# Designing a minibinder for a bacterial ubiquinone biosynthesis O-methyltransferase

Target sequence: MATPSQFDNDTFELARDHLNAFITKTAERLAEGGGKMLEVGPQDRSMVRDRFANFAIDTFDIVDKYRPTFVGDITKHNDFIADNAYDCVACLEVLEHTLNPFEAVKELRRILKDGGHLLVSAPLNWRIHGPIPDCWRFTEHGWTALLRDFDIVEIDILETPGRELFPIKYNVLARCNKQKNLRDDELAFRYI

Starting binder sequence: MTDVTFTIYFEHVKDELVYNGGKGLSPEDIAEAIDVLENASPEMRAKYGAKIDESIAELKALQ

A model of the two together, with the target as the first chain:
Amino acid sequence: MATPSQFDNDTFELARDHLNAFITKTAERLAEGGGKMLEVGPQDRSMVRDRFANFAIDTFDIVDKYRPTFVGDITKHNDFIADNAYDCVACLEVLEHTLNPFEAVKELRRILKDGGHLLVSAPLNWRIHGPIPDCWRFTEHGWTALLRDFDIVEIDILETPGRELFPIKYNVLARCNKQKNLRDDELAFRYI
Amino acid sequence: MTDVTFTIYFEHVKDELVYNGGKGLSPEDIAEAIDVLENASPEMRAKYGAKIDESIAELKALQ
Repeated sequence: MATPSQFDNDTFELARDHLNAFITKTAERLAEGGGKMLEVGPQDRSMVRDRFANFAIDTFDIVDKYRPTFVGDITKHNDFIADNAYDCVACLEVLEHTLNPFEAVKELRRILKDGGHLLVSAPLNWRIHGPIPDCWRFTEHGWTALLRDFDIVEIDILETPGRELFPIKYNVLARCNKQKNLRDDELAFRYI
Repeated sequence: MTDVTFTIYFEHVKDELVYNGGKGLSPEDIAEAIDVLENASPEMRAKYGAKIDESIAELKALQ
């Protein structure tokens, strides 16, 4: 096994705490709503379901090991989930492990209701990690491109100490917008 | 090995077993993983419990 660096050791729990804080903050923001939620790739973790108690939560994974409500591939059209089925979807630390994150976001949008919320996260300044494959690192501009047909509500950034423009991780809250269909030339990238 | 390093190592091995059936692990990787997990600190055994033993059993089955 490749040995974790000093950076890897120093930032491991910081990144976990940052994601958990984002989940807690977002659950509080959405506390007055409710309905149905899908959690993609929770494995045996409970942080989302412990915080989003106002939602009825289904789980989704590509393997059956953790006994999800659904076994499927988020990069495909999953016939067992109807269009506009969910008020909220969490897809945390998943997209980097897909072979096609754009197709995954298309499926996430399909299963969300108009005005429904999407929580996503993935690393930038981070070692290659499991589950293999680990294919993608997204800048802020990558999130703009992936989420072109969402309204981005918040980009929550974990900065790399002492290094601008190369944050450790992004957590993003977005709202599904079924009226949006941006062409490439309509994308607006924040100058940074 | 520190507990943080063990955690990073174990999560990587566990994910390979769960999502890929261990197919990416060489015989050398399997032997190393068994040794590392068998020597988990008391703190890591308290934290992970049966998950460590389950992974050891899966690794031995691949040998």

Every structure and outcome here is computed, and none has been confirmed by experiment.

## Helix 1 and the target's Lys65

Do the binder mutations Val18 to Ala and Asp29 to Glu weaken or strengthen binding?

Prediction: They weaken it greatly, leaving no reliable pose. Val18, in helix 1, rests against the target's Lys65 and Tyr66, while Asp29, in helix 2, has no steady contact. Either mutation could be responsible. Only improvements are carried forward, so the starting binder remains the parent sequence.

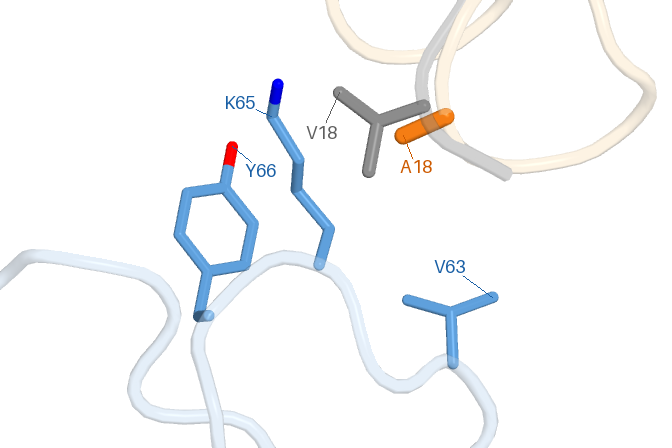
Val18 to Ala overlaid on the parent pose near the target's Lys65 and Tyr66, with the old side chain gray, the new one orange and target residues blue. Throughout, dashed lines are the polar contacts of just the one model drawn; only those that persist from model to model count as bonds in the text.

Do Glu11 to Val and Tyr19 to Trp tend to improve or spoil binding?

Prediction: They spoil it badly, and the binder's position becomes uncertain. In helix 1, Glu11 forms a salt bridge with the target's Arg16. Tyr19 hydrogen bonds to the target's Gln43 and Asp61 and nestles against Ile62, Val63 and Pro131. Valine lacks the charge and tryptophan lacks the hydroxyl, so either loss might matter.

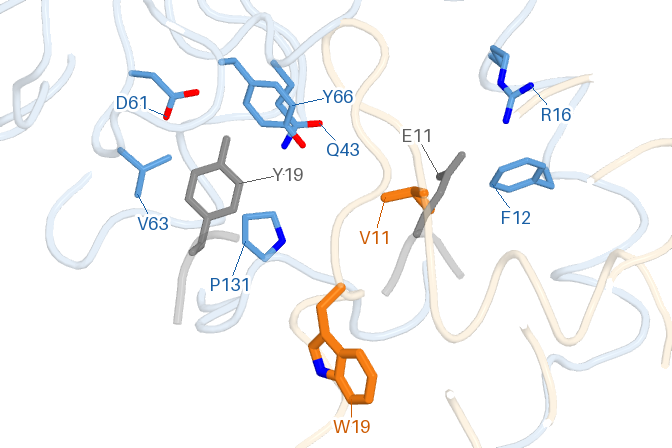
Glu11 to Val and Tyr19 to Trp overlaid on the parent pose near the target's Arg16, Gln43, Asp61 and Pro131.

Is Glu54 to Gly tolerated without loss of affinity?

Prediction: No, much affinity is lost, and no dependable complex emerges. Glu54, in helix 3, pairs with the target's Lys65. Glycine removes that salt bridge and may also loosen the helix.

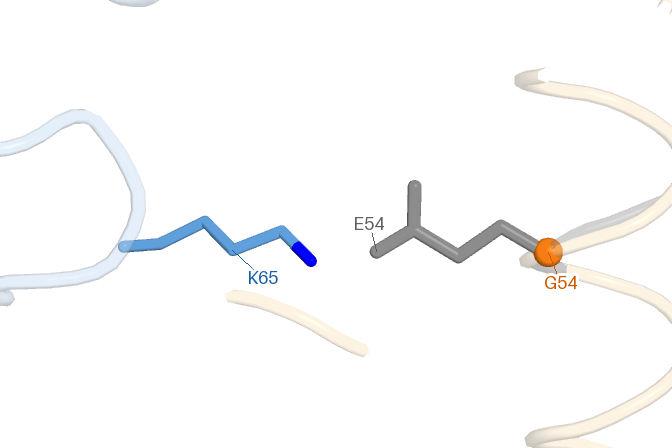
Glu54 to Gly overlaid on the parent pose beside the target's Lys65.

Do Ile8 to Thr and Glu54 to Gln weaken or strengthen binding?

Prediction: They weaken it sharply, with no settled pose. Ile8, in helix 1, lies against the target's Pro4 and Phe12, a nonpolar surface that probably suits threonine less well. Glutamine is kinder to helices than glycine but also gives up the charge facing the target's Lys65.

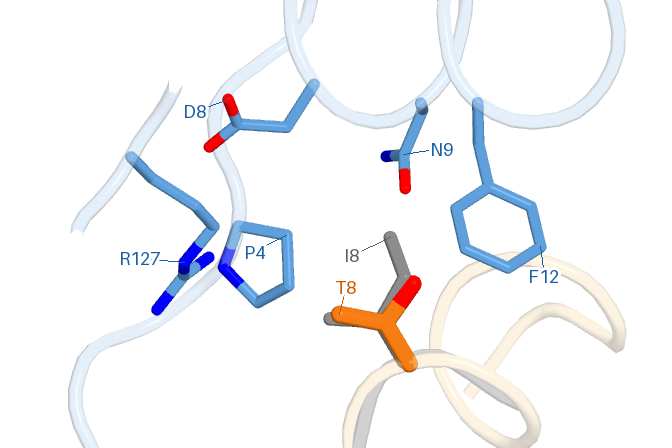
Ile8 to Thr overlaid on the parent pose near the target's Pro4 and Phe12.

## Around the target's Phe12

Do Glu11 to Ile and Lys47 to Tyr improve or spoil binding?

Prediction: They spoil it. Ile11 leans on the target's Phe12 instead of pairing with Arg16, and the binder's Val4 gains contact with the target's Glu13. In helix 3, Tyr47 removes a positive charge near the target's Arg16 but makes no lasting contact. The added packing and reduced repulsion seem not to repay the lost salt bridge.

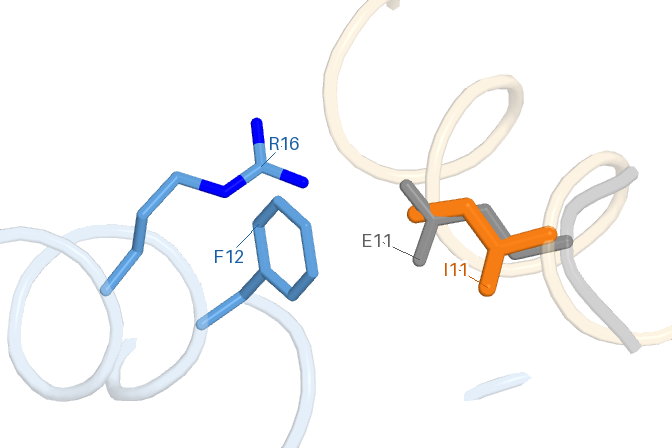
Glu11 to Ile beside the target's Phe12 and Arg16.

Are Val4 to Phe and Thr5 to Val tolerated without loss of affinity?

Prediction: No, affinity falls and the pose is uncertain. Early in helix 1, Val4 touches the target's Asn9 and Phe12, while Thr5 touches Pro4 and hydrogen bonds to Asn9. Phenylalanine may be too bulky, and valine has threonine's shape without its hydroxyl.

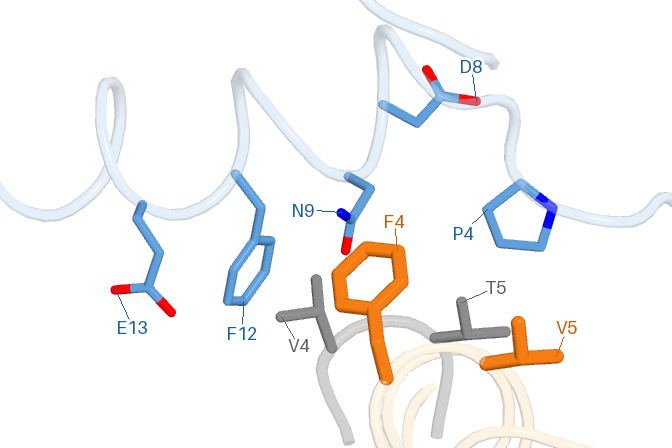
Val4 to Phe and Thr5 to Val near the target's Pro4, Asn9 and Phe12.

## The far end of helix 1

Do Lys14 to Met and Val18 to Ala weaken or strengthen binding?

Prediction: They strengthen it, and both enter the parent sequence. Met14 gives up lysine's hydrogen bond to the target's Tyr66 and finds no steady partner. Ala18 still touches the target's Lys65 and Tyr66, and the binder's Tyr19 now reaches Tyr66 too.

Both new residues favor helices, and alanine may allow a closer fit, though neither can be credited alone. Ala18 also appeared in the first design, so its effect may depend on its companion, or Asp29 to Glu may have caused that loss.

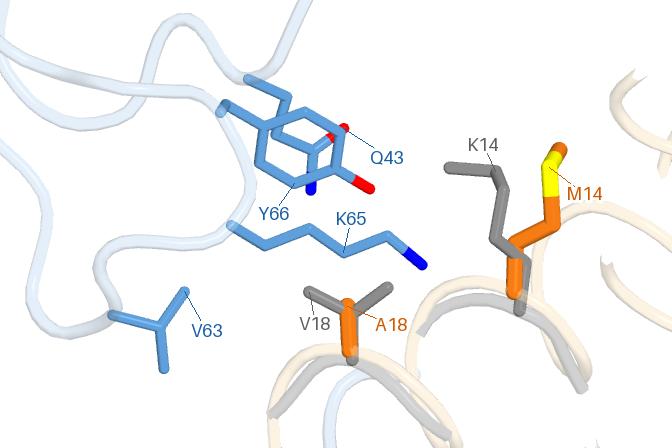
Lys14 to Met and Val18 to Ala near the target's Lys65 and Tyr66.

Do Asp15 to Tyr and Asn20 to Met tend to improve or spoil binding?

Prediction: They spoil it severely. Asp15 hydrogen bonds to the target's Gln43 and sits against Gly130 and Pro131. Tyr15 still touches Gln43 and Pro131 but bonds to the target's Asp44 instead, and the binder's Tyr19 also loses its bond to Gln43. Met20 merely touches the target's Ile132, whose backbone Asn20 hydrogen bonds to. Bulk appears a poor substitute for this polar network.

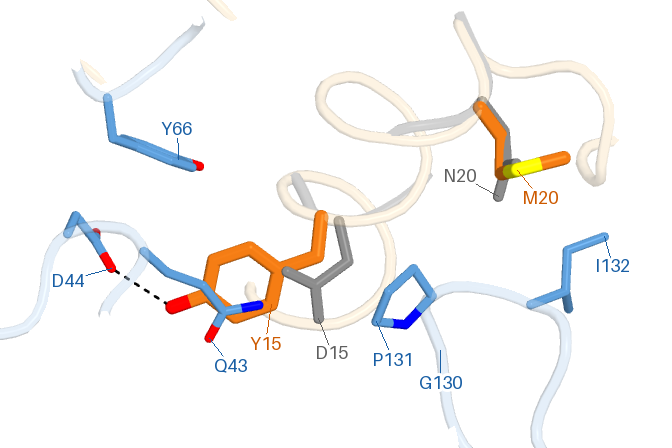
Asp15 to Tyr and Asn20 to Met near the target's Gln43, Asp44, Pro131 and Ile132.

## Facing the target's Met1 and Gln43

Are His12 to Leu and Asp29 to Tyr tolerated without loss of affinity?

Prediction: No, the loss is large and the binder cannot be placed reliably. In the current parent sequence, His12 in helix 1 and Asp29 both touch the target's Met1, and Asp29 hydrogen bonds to its backbone. Larger, greasier side chains may disturb that arrangement.

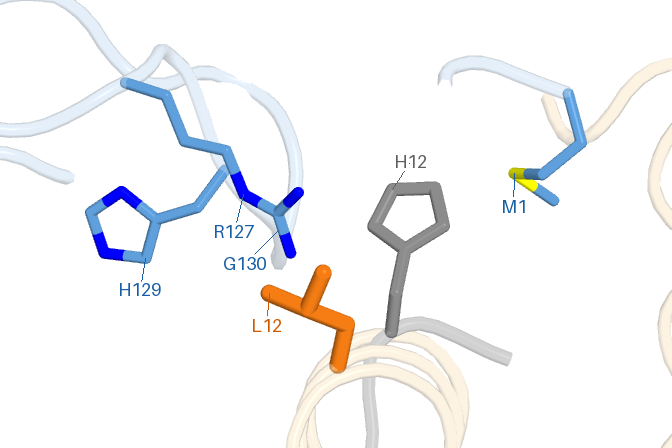
His12 to Leu near the target's Met1 and Arg127.

Does Asp15 to Ile weaken or strengthen binding?

Prediction: It weakens it greatly, leaving no trustworthy pose. This lone mutation shows that position 15 is sensitive. Isoleucine cannot hydrogen bond to the target's Gln43, and its branched shape may fit poorly against Gly130 and Pro131.

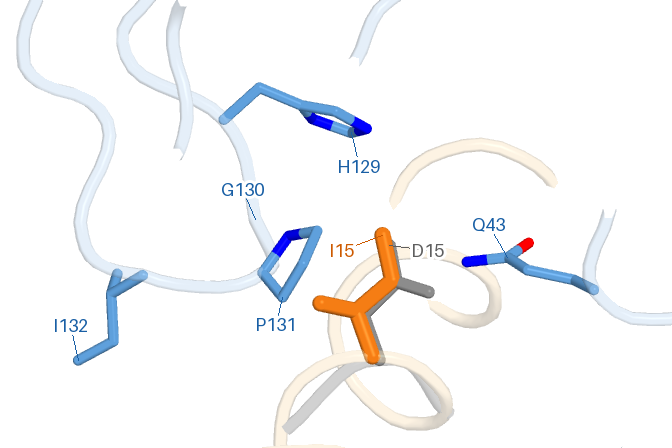
Asp15 to Ile overlaid on the parent pose near the target's Gln43, Gly130 and Pro131.

Do Asp3 to Asn and His12 to Asp improve or spoil binding?

Prediction: They spoil it badly, and the docking is unresolved. Asp3, early in helix 1, has no regular partner. That makes position 12 the likelier cause, since short, charged aspartate may cover the target's Met1 less well than histidine.

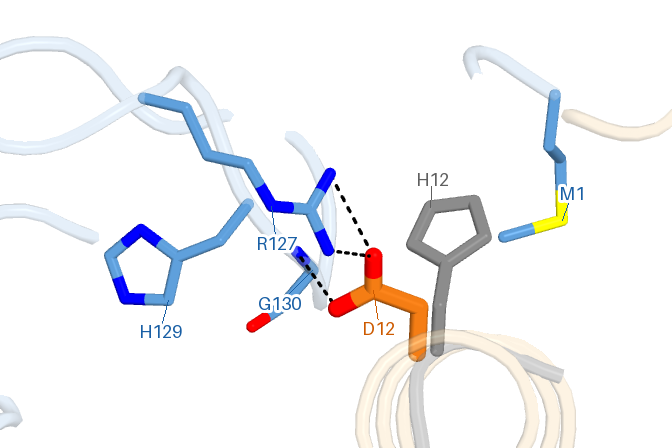
His12 to Asp near the target's Met1 and Arg127.

## The charged contacts and helix 1 packing

Are Glu11 to Ala and Lys51 to Met tolerated without loss of affinity?

Prediction: No, affinity drops steeply, with no convincing pose. Glu11 now pairs with the target's Arg45 as well as Arg16, and Lys51, in helix 3, pairs with the target's Asp44. Neutral replacements cannot keep these salt bridges, which plausibly explains the drop.

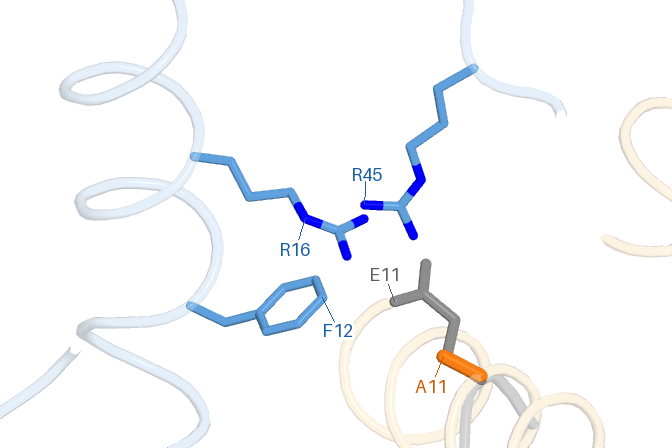
Glu11 to Ala overlaid on the parent pose near the target's Arg16 and Arg45.

Do Ile8 to Val and Asp15 to Gln weaken or strengthen binding?

Prediction: They weaken it. Val8 keeps contact with the target's Pro4 and Phe12, and Gln15 stays against Gly130 and Pro131 but loses the bond to Gln43. The binder's Glu16 gains the target's Pro131, while Val4 slips off Phe12 and Tyr19 off Tyr66. Even modest substitutions seem to shift helix 1.

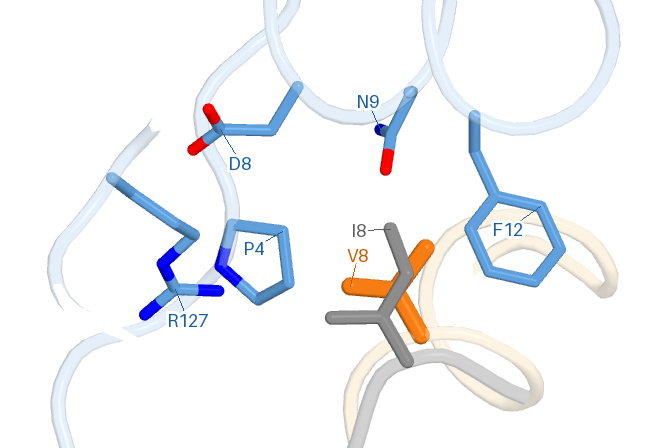
Ile8 to Val near the target's Pro4 and Phe12.

Does Glu58 to Lys tend to improve or spoil binding?

Prediction: It spoils it heavily, and no clear pose remains. Glu58, in helix 3, forms a salt bridge with the target's Lys65. Reversing the charge probably turns attraction into repulsion.

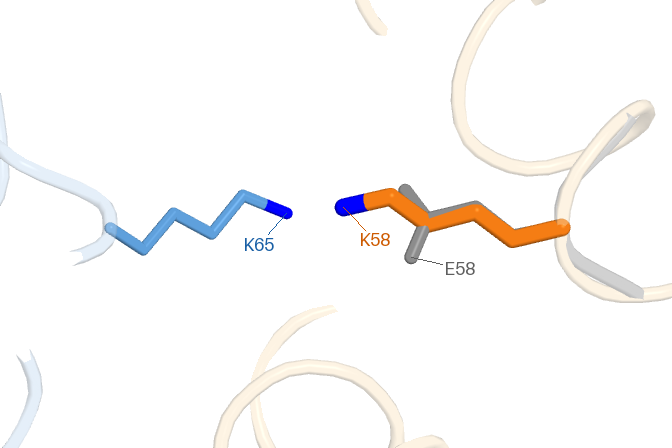
Glu58 to Lys overlaid on the parent pose beside the target's Lys65.

Are Val4 to Leu and Asp15 to Val tolerated without loss of affinity?

Prediction: No, much is lost, along with any dependable pose. Leucine adds bulk where Val4 meets the target's Asn9 and Phe12. Val15 cannot bond to the target's Gln43 and, given the isoleucine result, could account for the loss by itself.

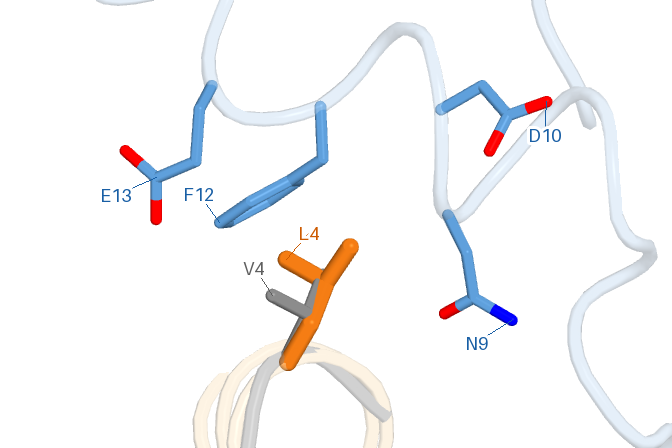
Val4 to Leu overlaid on the parent pose near the target's Asn9 and Phe12.

Do Glu11 to Gln and Glu58 to Leu weaken or strengthen binding?

Prediction: They weaken it greatly, and the binder's placement is doubtful. Glutamine keeps glutamate's size but offers no charge to the target's Arg16 and Arg45, and leucine cannot pair with its Lys65. Charge seems to matter at one or both sites.

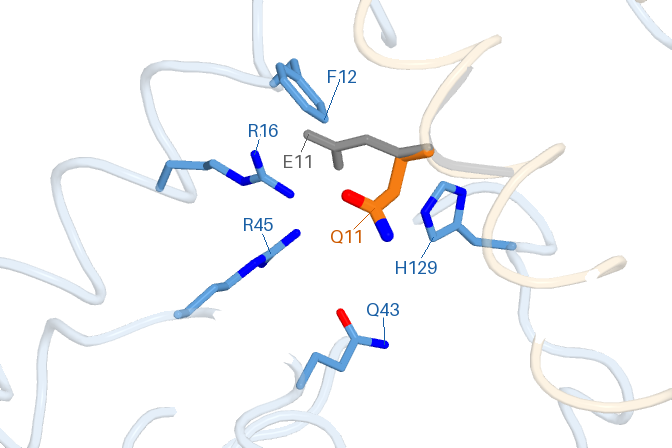
Glu11 to Gln overlaid on the parent pose near the target's Arg16 and Arg45.

## The start of the target chain

Do Phe10 to Leu and His12 to Arg improve or spoil binding?

Prediction: They improve it, and both join the parent sequence. Position 10, in helix 1, has no steady target contact either way. Arg12 keeps touching the target's Met1 and adds a hydrogen bond to the backbone of Ala2, despite approaching the like-charged Arg127. The binder's Thr2 also bonds to the target's Asn9, and Glu54 regains its salt bridge with Lys65. Arginine's long reach and polar tip may help, but Leu10 could contribute indirectly.

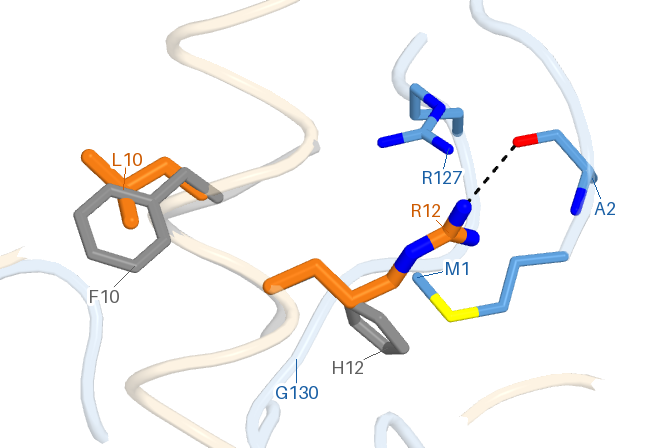
Phe10 to Leu and His12 to Arg near the target's Met1, Ala2 and Arg127.

Is Tyr9 to Lys tolerated without loss of affinity?

Prediction: Yes, affinity even improves, and the mutation is kept. Lys9, in helix 1, touches the target's Met1 as tyrosine does, and Glu32 in binder helix 2 now rests against Met1 too. The binder's Arg12 loses its bond to the target's Ala2 but also its closeness to Arg127. Flexible lysine may let this region settle with less repulsion.

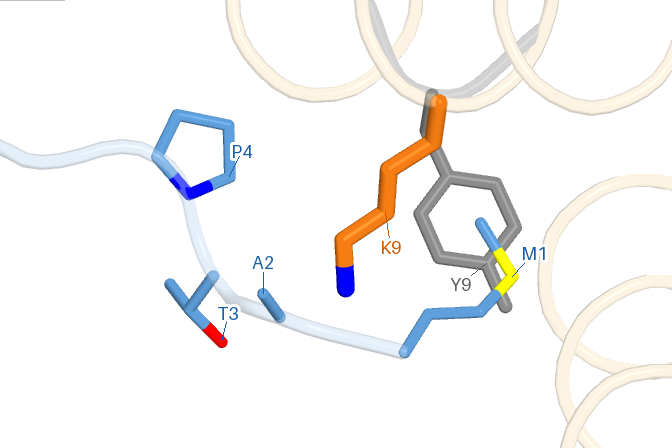
Tyr9 to Lys near the target's Met1 and Ala2.

## What this target wants

The best design combines Tyr9 to Lys, Phe10 to Leu, His12 to Arg, Lys14 to Met and Val18 to Ala. It is predicted to bind far better than the starting binder, with a confidently modelled interface.

Final binder sequence: MTDVTFTIKLERVMDELAYNGGKGLSPEDIAEAIDVLENASPEMRAKYGAKIDESIAELKALQ

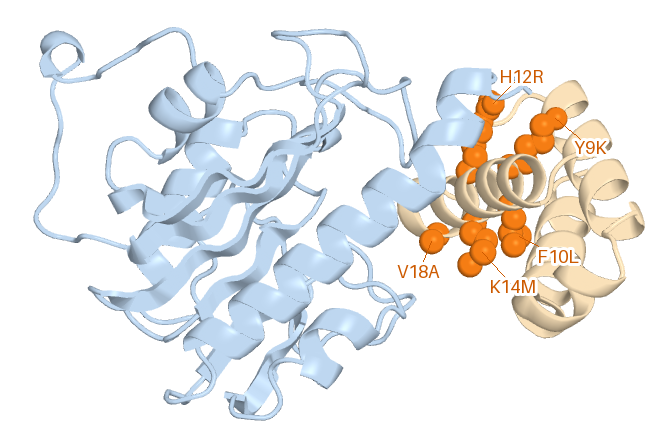
The final complex, with the target pale blue, the binder pale orange and the mutated side chains as orange spheres.

The predictions favor a binder whose helix 1 carries most of the interface. Val4 and Ile8 supply modest nonpolar side chains for the target's Phe12, with Thr5 bonding to its Asn9. Farther along, Asp15 and Tyr19 bond to the target's Gln43, Asn20 reaches the backbone of Ile132, and a small Ala18 fits beside Tyr66. Around the target's Met1, the predictions favor long, flexible Lys9 and Arg12, alongside Asp29 and Glu32 bonding to its backbone.

They also favor complementary charges: binder Glu11 for the target's Arg16, Lys51 for its Asp44, and Glu54 and Glu58 for its Lys65. The changes to avoid are neutralizing or reversing those charges, replacing Asp15, enlarging Val4, shrinking Ile8, and trading hydrogen bonds for bulk. The evidence is most direct at positions 15, 54 and 58, where single mutations each cause a large predicted loss; the other warnings rest on paired mutations.